Biochemist: What is the target, and where does the binder sit?

Structural biologist: It is a transposase IS200-like domain-containing protein from Chloroflexota, possibly just one domain. A 76-residue minibinder lies across a site made of helices, strand residues and loops. All structures and outcomes here are model predictions, untested by experiment.

Biochemist: The target sequence is: MELFKEYRHYPPHLFRPNAIYVITGSTINKRHLLDSNEKKKFLCETLFERASQFNWQLEAWACLSNHYHFIARAPENASTMTDLIRAVHSLSARYINSVDNQTGRRVWWNYWDFCIKDEKSYLSILRYVHENPVKHGVVERAEDYPFSSYLWFREVTESDKREEVLSMSLDQSYIYDDF

The starting binder is: MMYPPEEFKQFIIKAVEDRIKETKDPETKKKLRKLLEEVKAVKPENYTEGDAVNILGKLLFKLALIILDDKEKAAQ

Folding the sequences together gives this model.
């Protein structure tokens, strides 16, 4: 069951016409198939390019060796999410398998999406995405992980707002990953 | 969290300029100067807000990659 799709208790007056989603994709059996900087770079670049193609506005992202998270604002019709994710998975799997000489290998398991409907949840999820490499012990500080939007967040966010985000709870029961 | 694309662009310019000042490696400085020219060339008004943010975000990602490469060379 996809728990991320059943968060229906957001107040209606906070609803925005262009919905904001957090999306998580995982590799098959949580294998660390994105095991080089070049593979993670390719995944991130593919995400930027396909988000533009499908009119999704990226707000945050993190790409790890066996999963990714991103926050993006949907276009008027969010149904293109399926096309966006299919393209990202297809192109990156082809690249990863080419580099690994593994023709026909399944790379991606599936993805989850959750519609973010209030500011508190947005700030908590924003922190979670940027702190994910620290949570998994890949780096000691979020600023040391290059395959995320943390540099953007730190440098463009006003210090009071940045502190507010960094004080949010990391307990996101609707976002699951296993590193 | 949405920021006006022109403010985002100016912030990236400052971040790249600050990194150029801090960087000792001539090859890394060259990459940063090229990146700075790419950022300055972006005209956010020629794009939808979403496309402008995505383009600028990609350029900020290039900065992060240049910083990573520089750190890895220093650790050799």
């Amino acid at each position: 069951m996809e728990l991320f799709k059943e968060y229906r208790h957001y107040p209606p007056h906070l609803f925005r016409p262009n919905a904001i989603y957090v999306i998580t994709g995982s590799t098959i059996n949580k294998r660390h198939l994105l095991d080089s900087n070049e593979k993670k770079k390719f995944l991130c670049e593919t995400l930027f390019e396909r988000a533009s193609q499908f009119n999704w506005q990226l707000e945050a992202w993190a790409c790890l060796s066996n999963h990714y998270h991103f926050i993006a604002r949907a276009p008027e019709n969010a149904s293109t999410m399926t096309d966006l994710i299919r393209a990202v998975h297809s192109l990156s799997a082809r690249y990863i398998n080419s580099v690994d000489n593994q023709t026909g290998r399944r790379v991606w398991w599936n993805y989850w999406d959750f519609c973010i409907k209030d500011e508190k949840s947005y700030l908590s999820i924003l922190r979670y995405v940027h702190e994910n490499p620290v949570k998994h012990g890949v780096v000691e500080r979020a600023e040391d992980y290059p395959f995320s939007s943390y540099l953007w967040f730190r440098e463009v966010t006003e210090s009071d707002k940045r502190e507010e985000v960094l004080s949010m709870s990391l307990d996101q029961s609707y976002i699951y990953d296993d590193f | 969290m949405m920021y006006p694309p022109e403010e985002f662009k100016q912030f990236i310019i400052k971040a790249v300029e600050d990194r150029i000042k801090e960087t000792k490696d001539p090859e890394t400085k060259k990459k940063l100067r090229k990146l700075l020219e790419e950022v300055k060339a972006v005209k956010p008004e020629n794009y939808t807000e979403g496309d402008a943010v995505n383009i600028l975000g990609k350029l900020l990602f290039k900065l992060a990659l240049i910083i990573l490469d520089d750190k890895e060379k220093a650790a050799q």

What does G50E+A64G do to complex formation?

Structural biologist: It is predicted to be strongly disfavoured. In the starting binder's third helix, Gly50 grazes target Gln57 and Ala64 rests on target Pro146. The variant has no reliable pose, so neither replacement can be singled out. We keep the start.

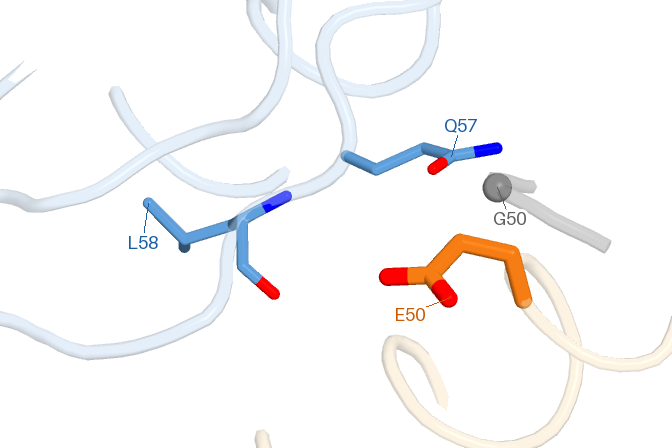
G50E near target Gln57 and Leu58, with the old side chain gray, the new one orange and target residues blue. Here and below, any dashes link polar atoms that lie close in one sampled model; the text follows the consensus of the predictions, so the two can differ.

Biochemist: Is binding increased, decreased or unchanged by L60D?

Structural biologist: Greatly decreased, by prediction. Binder Leu60, in the third helix, packs against target Leu151 and Trp152. Burying a charge there is probably costly, though the variant cannot be placed with confidence.

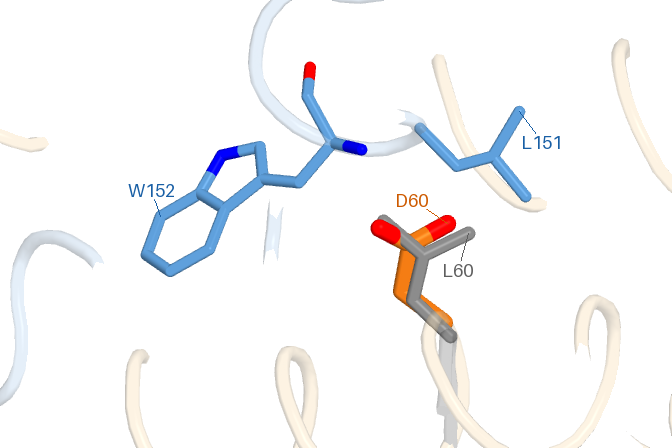
L60D, laid onto the earlier design's pose, beside target Leu151 and Trp152.

Biochemist: Does V53W+E72L weaken binding?

Structural biologist: Yes, it is predicted to. On the binder's third helix, Val53 touches target Gln57 and Trp152, and Glu72 hydrogen-bonds to target Asn37. Tryptophan may be too bulky, and leucine's side chain cannot make that bond, but no dependable pose settles the matter.

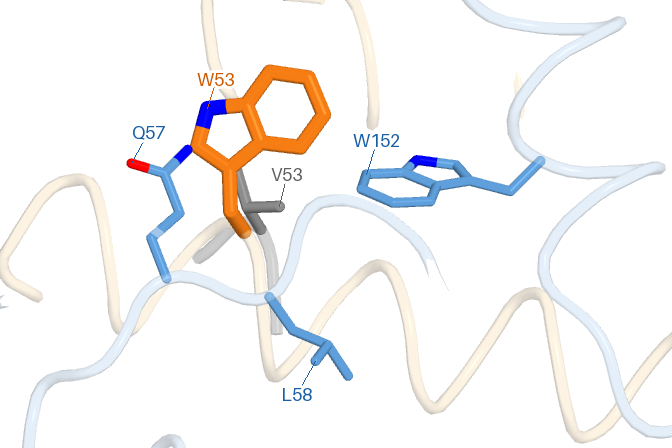
V53W beside target Gln57, Leu58 and Trp152.

Biochemist: Does the F61Y variant retain less affinity than the start?

Structural biologist: Yes, far less is predicted. Binder Phe61, midway along the third helix, nestles among target Lys41, Cys44, Phe48, Trp61 and Phe147. This largely nonpolar pocket may lack room or a partner for the added hydroxyl, although the variant's pose is uncertain. The start remains the best design so far.

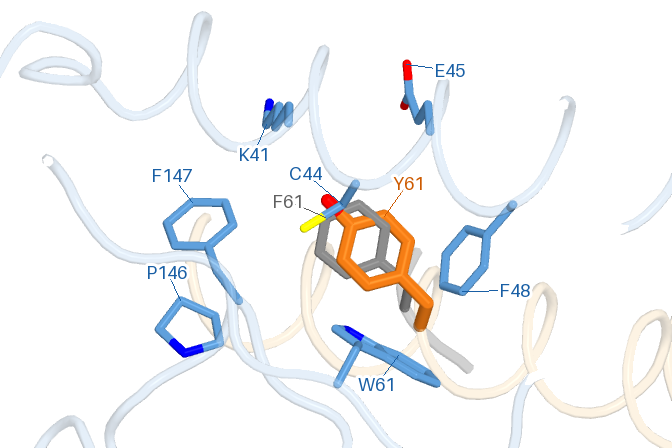
F61Y among target Lys41, Cys44, Phe48, Trp61 and Phe147.

Biochemist: What do you predict for complex formation with F11R+L63I?

Structural biologist: It should be strongly favoured, making this the best design so far. In the binder's first helix, Phe11 lies against target Glu155 and Val156. Arginine keeps the Val156 contact, hydrogen-bonds to its backbone and forms a salt bridge with target Glu158, so a positive charge seems to suit this acidic patch. Binder Ile63 gives up leucine's contact with target Leu151, which binder Leu60 also loses and Ile67 picks up. Binder Arg19 gains a salt bridge to target Glu155. The replacements' contributions cannot be separated, and both carry forward.

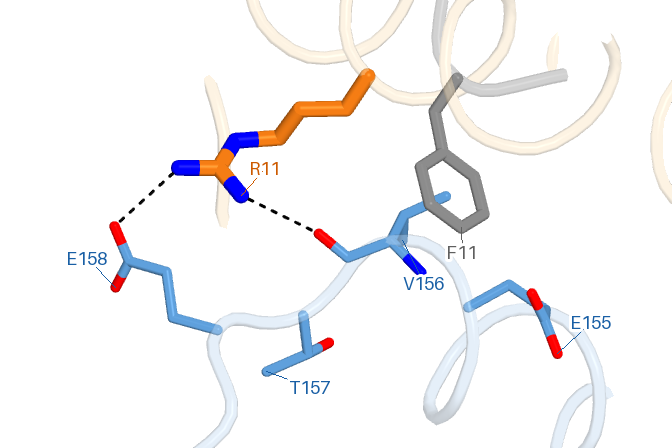
F11R beside target Glu155, Val156, Thr157 and Glu158.

Biochemist: How would you classify the effect of M2Y+Y3F on binding?

Structural biologist: As a predicted decrease, so neither is kept. In the binder's opening loop, Met2 has no steady partner, whereas tyrosine reaches target Arg16. Binder Tyr3 skims target Val156, Thr157 and Glu158, while phenylalanine packs against target Tyr10, Val156 and Thr157. Binder Asn54 loses its hydrogen bond to target Ser52, which may offset those gains.

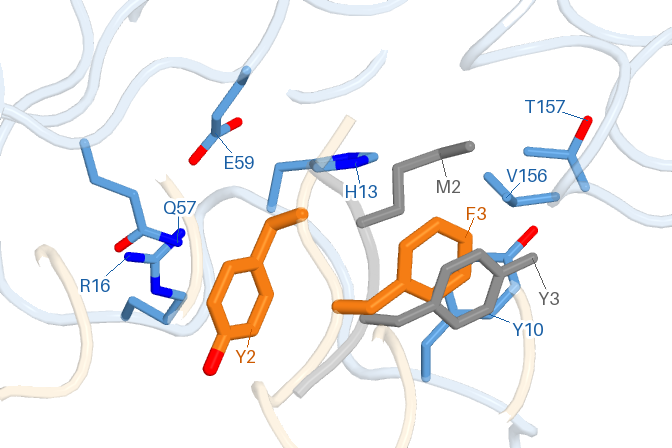
M2Y+Y3F with target Tyr10, His13, Arg16, Val156 and Thr157.

Biochemist: Does R19E+K58Y weaken binding?

Structural biologist: Yes, severely in the model. Binder Arg19, in the first helix, and Lys58, in the third, form salt bridges with target Glu155 and Glu49 respectively. Both bridges disappear. Binder Glu19 finds no lasting contact, while Tyr58 stays on target Phe48 and hydrogen-bonds to target Glu45, apparently a poor exchange.

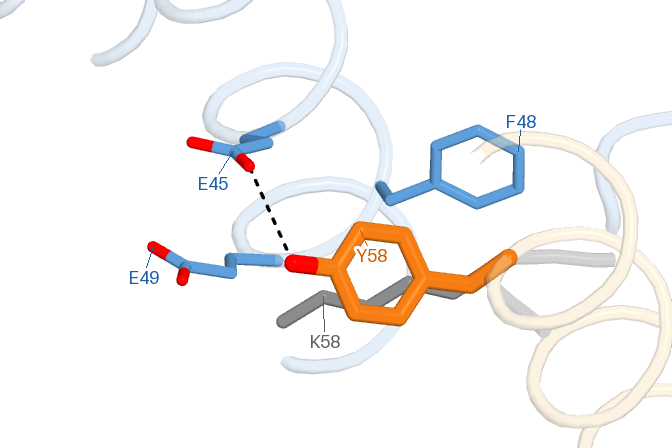
K58Y beside target Glu45, Phe48 and Glu49.

Biochemist: Does the L60N variant hold less affinity than the best design so far?

Structural biologist: Yes, it is expected to hold much less. Asparagine touches target Trp152 as leucine does, but its amide may suit that aromatic surface poorly. Binder Leu65 and Leu68 also lose contact with target Pro146 and Asp144 respectively. The F11R+L63I design stands.

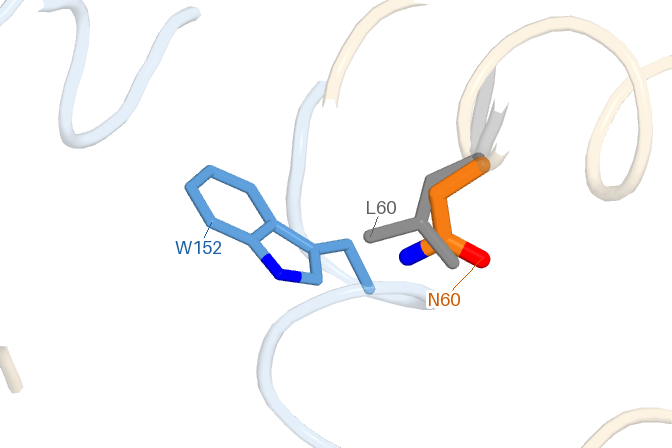
L60N beside target Trp152.

Biochemist: How does L60T affect complex formation?

Structural biologist: It is predicted to be strongly favoured, and this becomes the best design so far. Binder Thr60 keeps the packing against target Trp152 and adds a hydrogen bond to it through the binder's backbone. Binder Ala15 now reaches that tryptophan too. Perhaps threonine's compact, branched shape allows a closer fit while offering a methyl group that aspartate and asparagine lack.

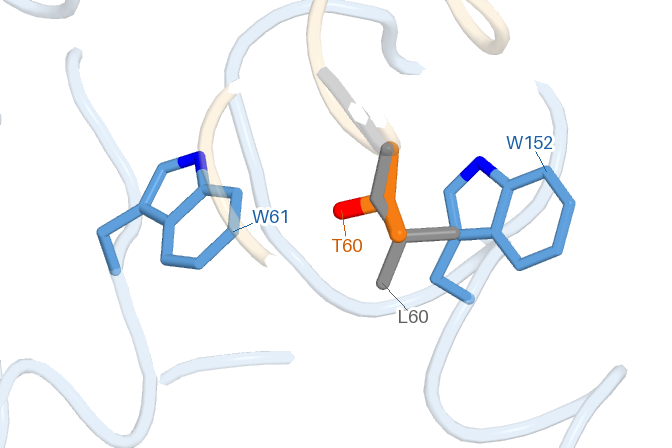
L60T beside target Trp61 and Trp152.

Biochemist: Is binding increased, decreased or unchanged with L68F+K71R?

Structural biologist: About unchanged, as computed, so neither is adopted. Late in the binder's third helix, Phe68 keeps leucine's contacts with target Asp144, Tyr145 and Pro146, and adds Glu143. Binder Arg71 preserves lysine's salt bridge to target Asp144 and hydrogen-bonds to the target's Glu143 backbone. The extra contacts bring no evident benefit.

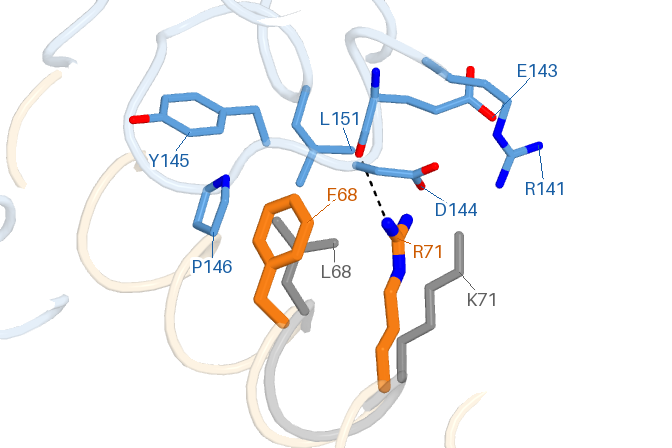
L68F+K71R with target Arg141, Glu143, Asp144, Tyr145 and Pro146.

Biochemist: Does N54W weaken binding?

Structural biologist: Yes, the predicted loss is large. Binder Asn54, in the third helix, hydrogen-bonds to target Ser52 and the backbone of target Trp56 and Leu58. A bulky indole probably cannot reproduce the small amide's network, and no trustworthy pose emerges.

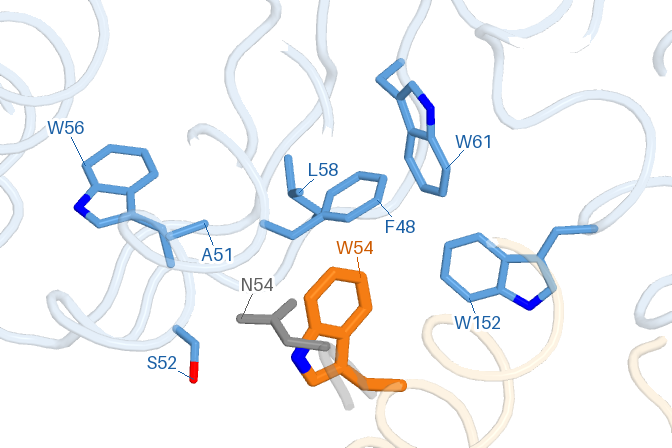
N54W among target Phe48, Ser52, Trp56 and Leu58.

Biochemist: Does the I12L+D51A variant retain less affinity than the best design so far?

Structural biologist: Yes, its modelled affinity is lower. Either side chain at binder position 12, in the first helix, meets target Trp152. Binder Asp51 brushes target Ser52, and alanine has no steady contact. The cost may be indirect: binder Asn54 loses its bond to target Ser52, and binder Lys58 its bridge to target Glu49.

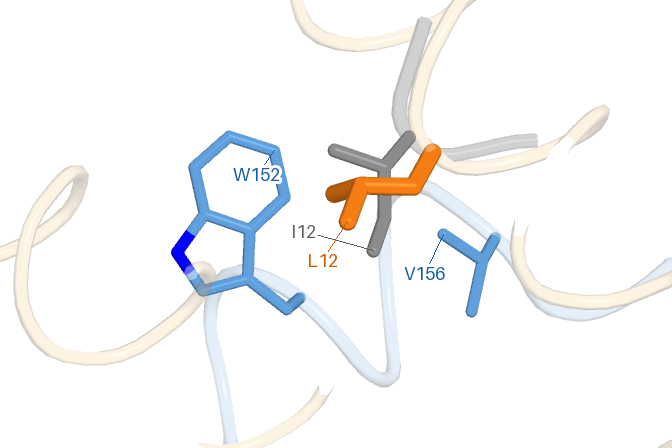
I12L beside target Trp152 and Val156.

Biochemist: What happens to complex formation with M1Y+K58V?

Structural biologist: It is predicted to be strongly disfavoured. Binder Met1 only grazes target Tyr122, whereas tyrosine bonds to it through its own backbone and packs against target Tyr122, Leu126 and Phe153. Binder Val58 still touches target Phe48 but cannot pair with target Glu49. That lost charge is a plausible cause, though no variant isolates it.

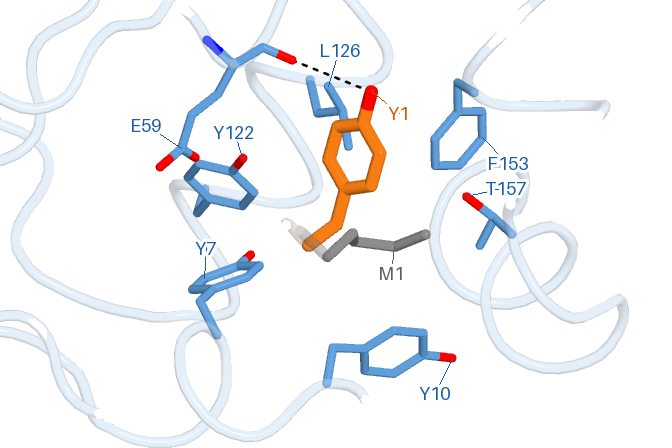
M1Y with target Tyr122, Leu126 and Phe153.

Biochemist: How do you classify binding with I12L+G57A?

Structural biologist: Decreased, according to the prediction. Binder Leu12 again keeps the contact with target Trp152. Binder Gly57, in the third helix, lightly touches target Phe48 and Trp61, and alanine packs against the latter. Its methyl might hold the helix away, but I12L could equally be responsible. The L60T design stands.

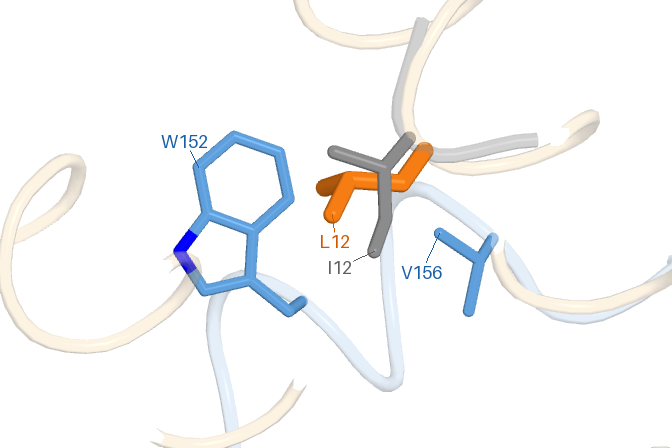
I12L with target Trp152 and Val156.

Biochemist: Does F8A+L68A weaken binding?

Structural biologist: No, it is predicted to strengthen it, and both replacements are kept. In the binder's first helix, Ala8 touches target Val156 as phenylalanine does. Binder Ala68 keeps target Pro146 but releases Asp144 and Tyr145. Binder Met1 gains a backbone hydrogen bond with target Glu158, and binder Met2 settles on target Trp152 and Val156, while binder Tyr3 and Arg11 lose hydrogen bonds to the target's backbone. Less bulk may let the opening loop resettle, but neither replacement alone can be credited.

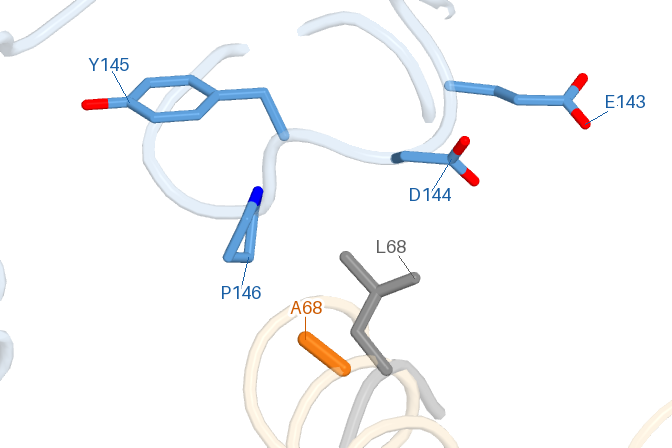
L68A beside target Glu143, Asp144, Tyr145 and Pro146.

Biochemist: Which design is best overall?

Structural biologist: The one carrying F8A+F11R+L60T+L63I+L68A, with a confidently modelled interface and far better predicted binding than the start. Its sequence is: MMYPPEEAKQRIIKAVEDRIKETKDPETKKKLRKLLEEVKAVKPENYTEGDAVNILGKLTFKIALIIADDKEKAAQ

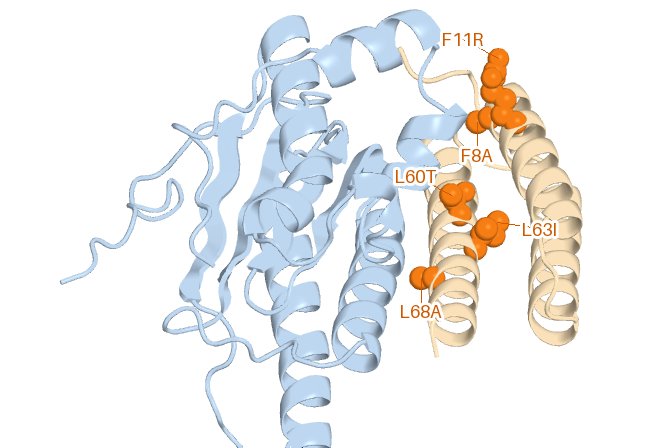
The final complex, with the target pale blue, the binder pale orange and side chains that differ from the start as orange spheres.

Biochemist: So what does this target want from a binder?

Structural biologist: The predictions favour a third helix with phenylalanine at 61 for the target's nonpolar pocket, asparagine at 54 for target Ser52 and the nearby backbone, and threonine at 60 against target Trp152. Paired replacements suggest, less firmly, positive charges at binder positions 11, 19 and 58 near the target's glutamates, and small side chains at 8, 57 and 68.

They disfavour aspartate or asparagine at binder position 60, tyrosine at 61 and tryptophan at 54. They also argue against adding aromatic contacts at the expense of existing salt bridges and hydrogen bonds.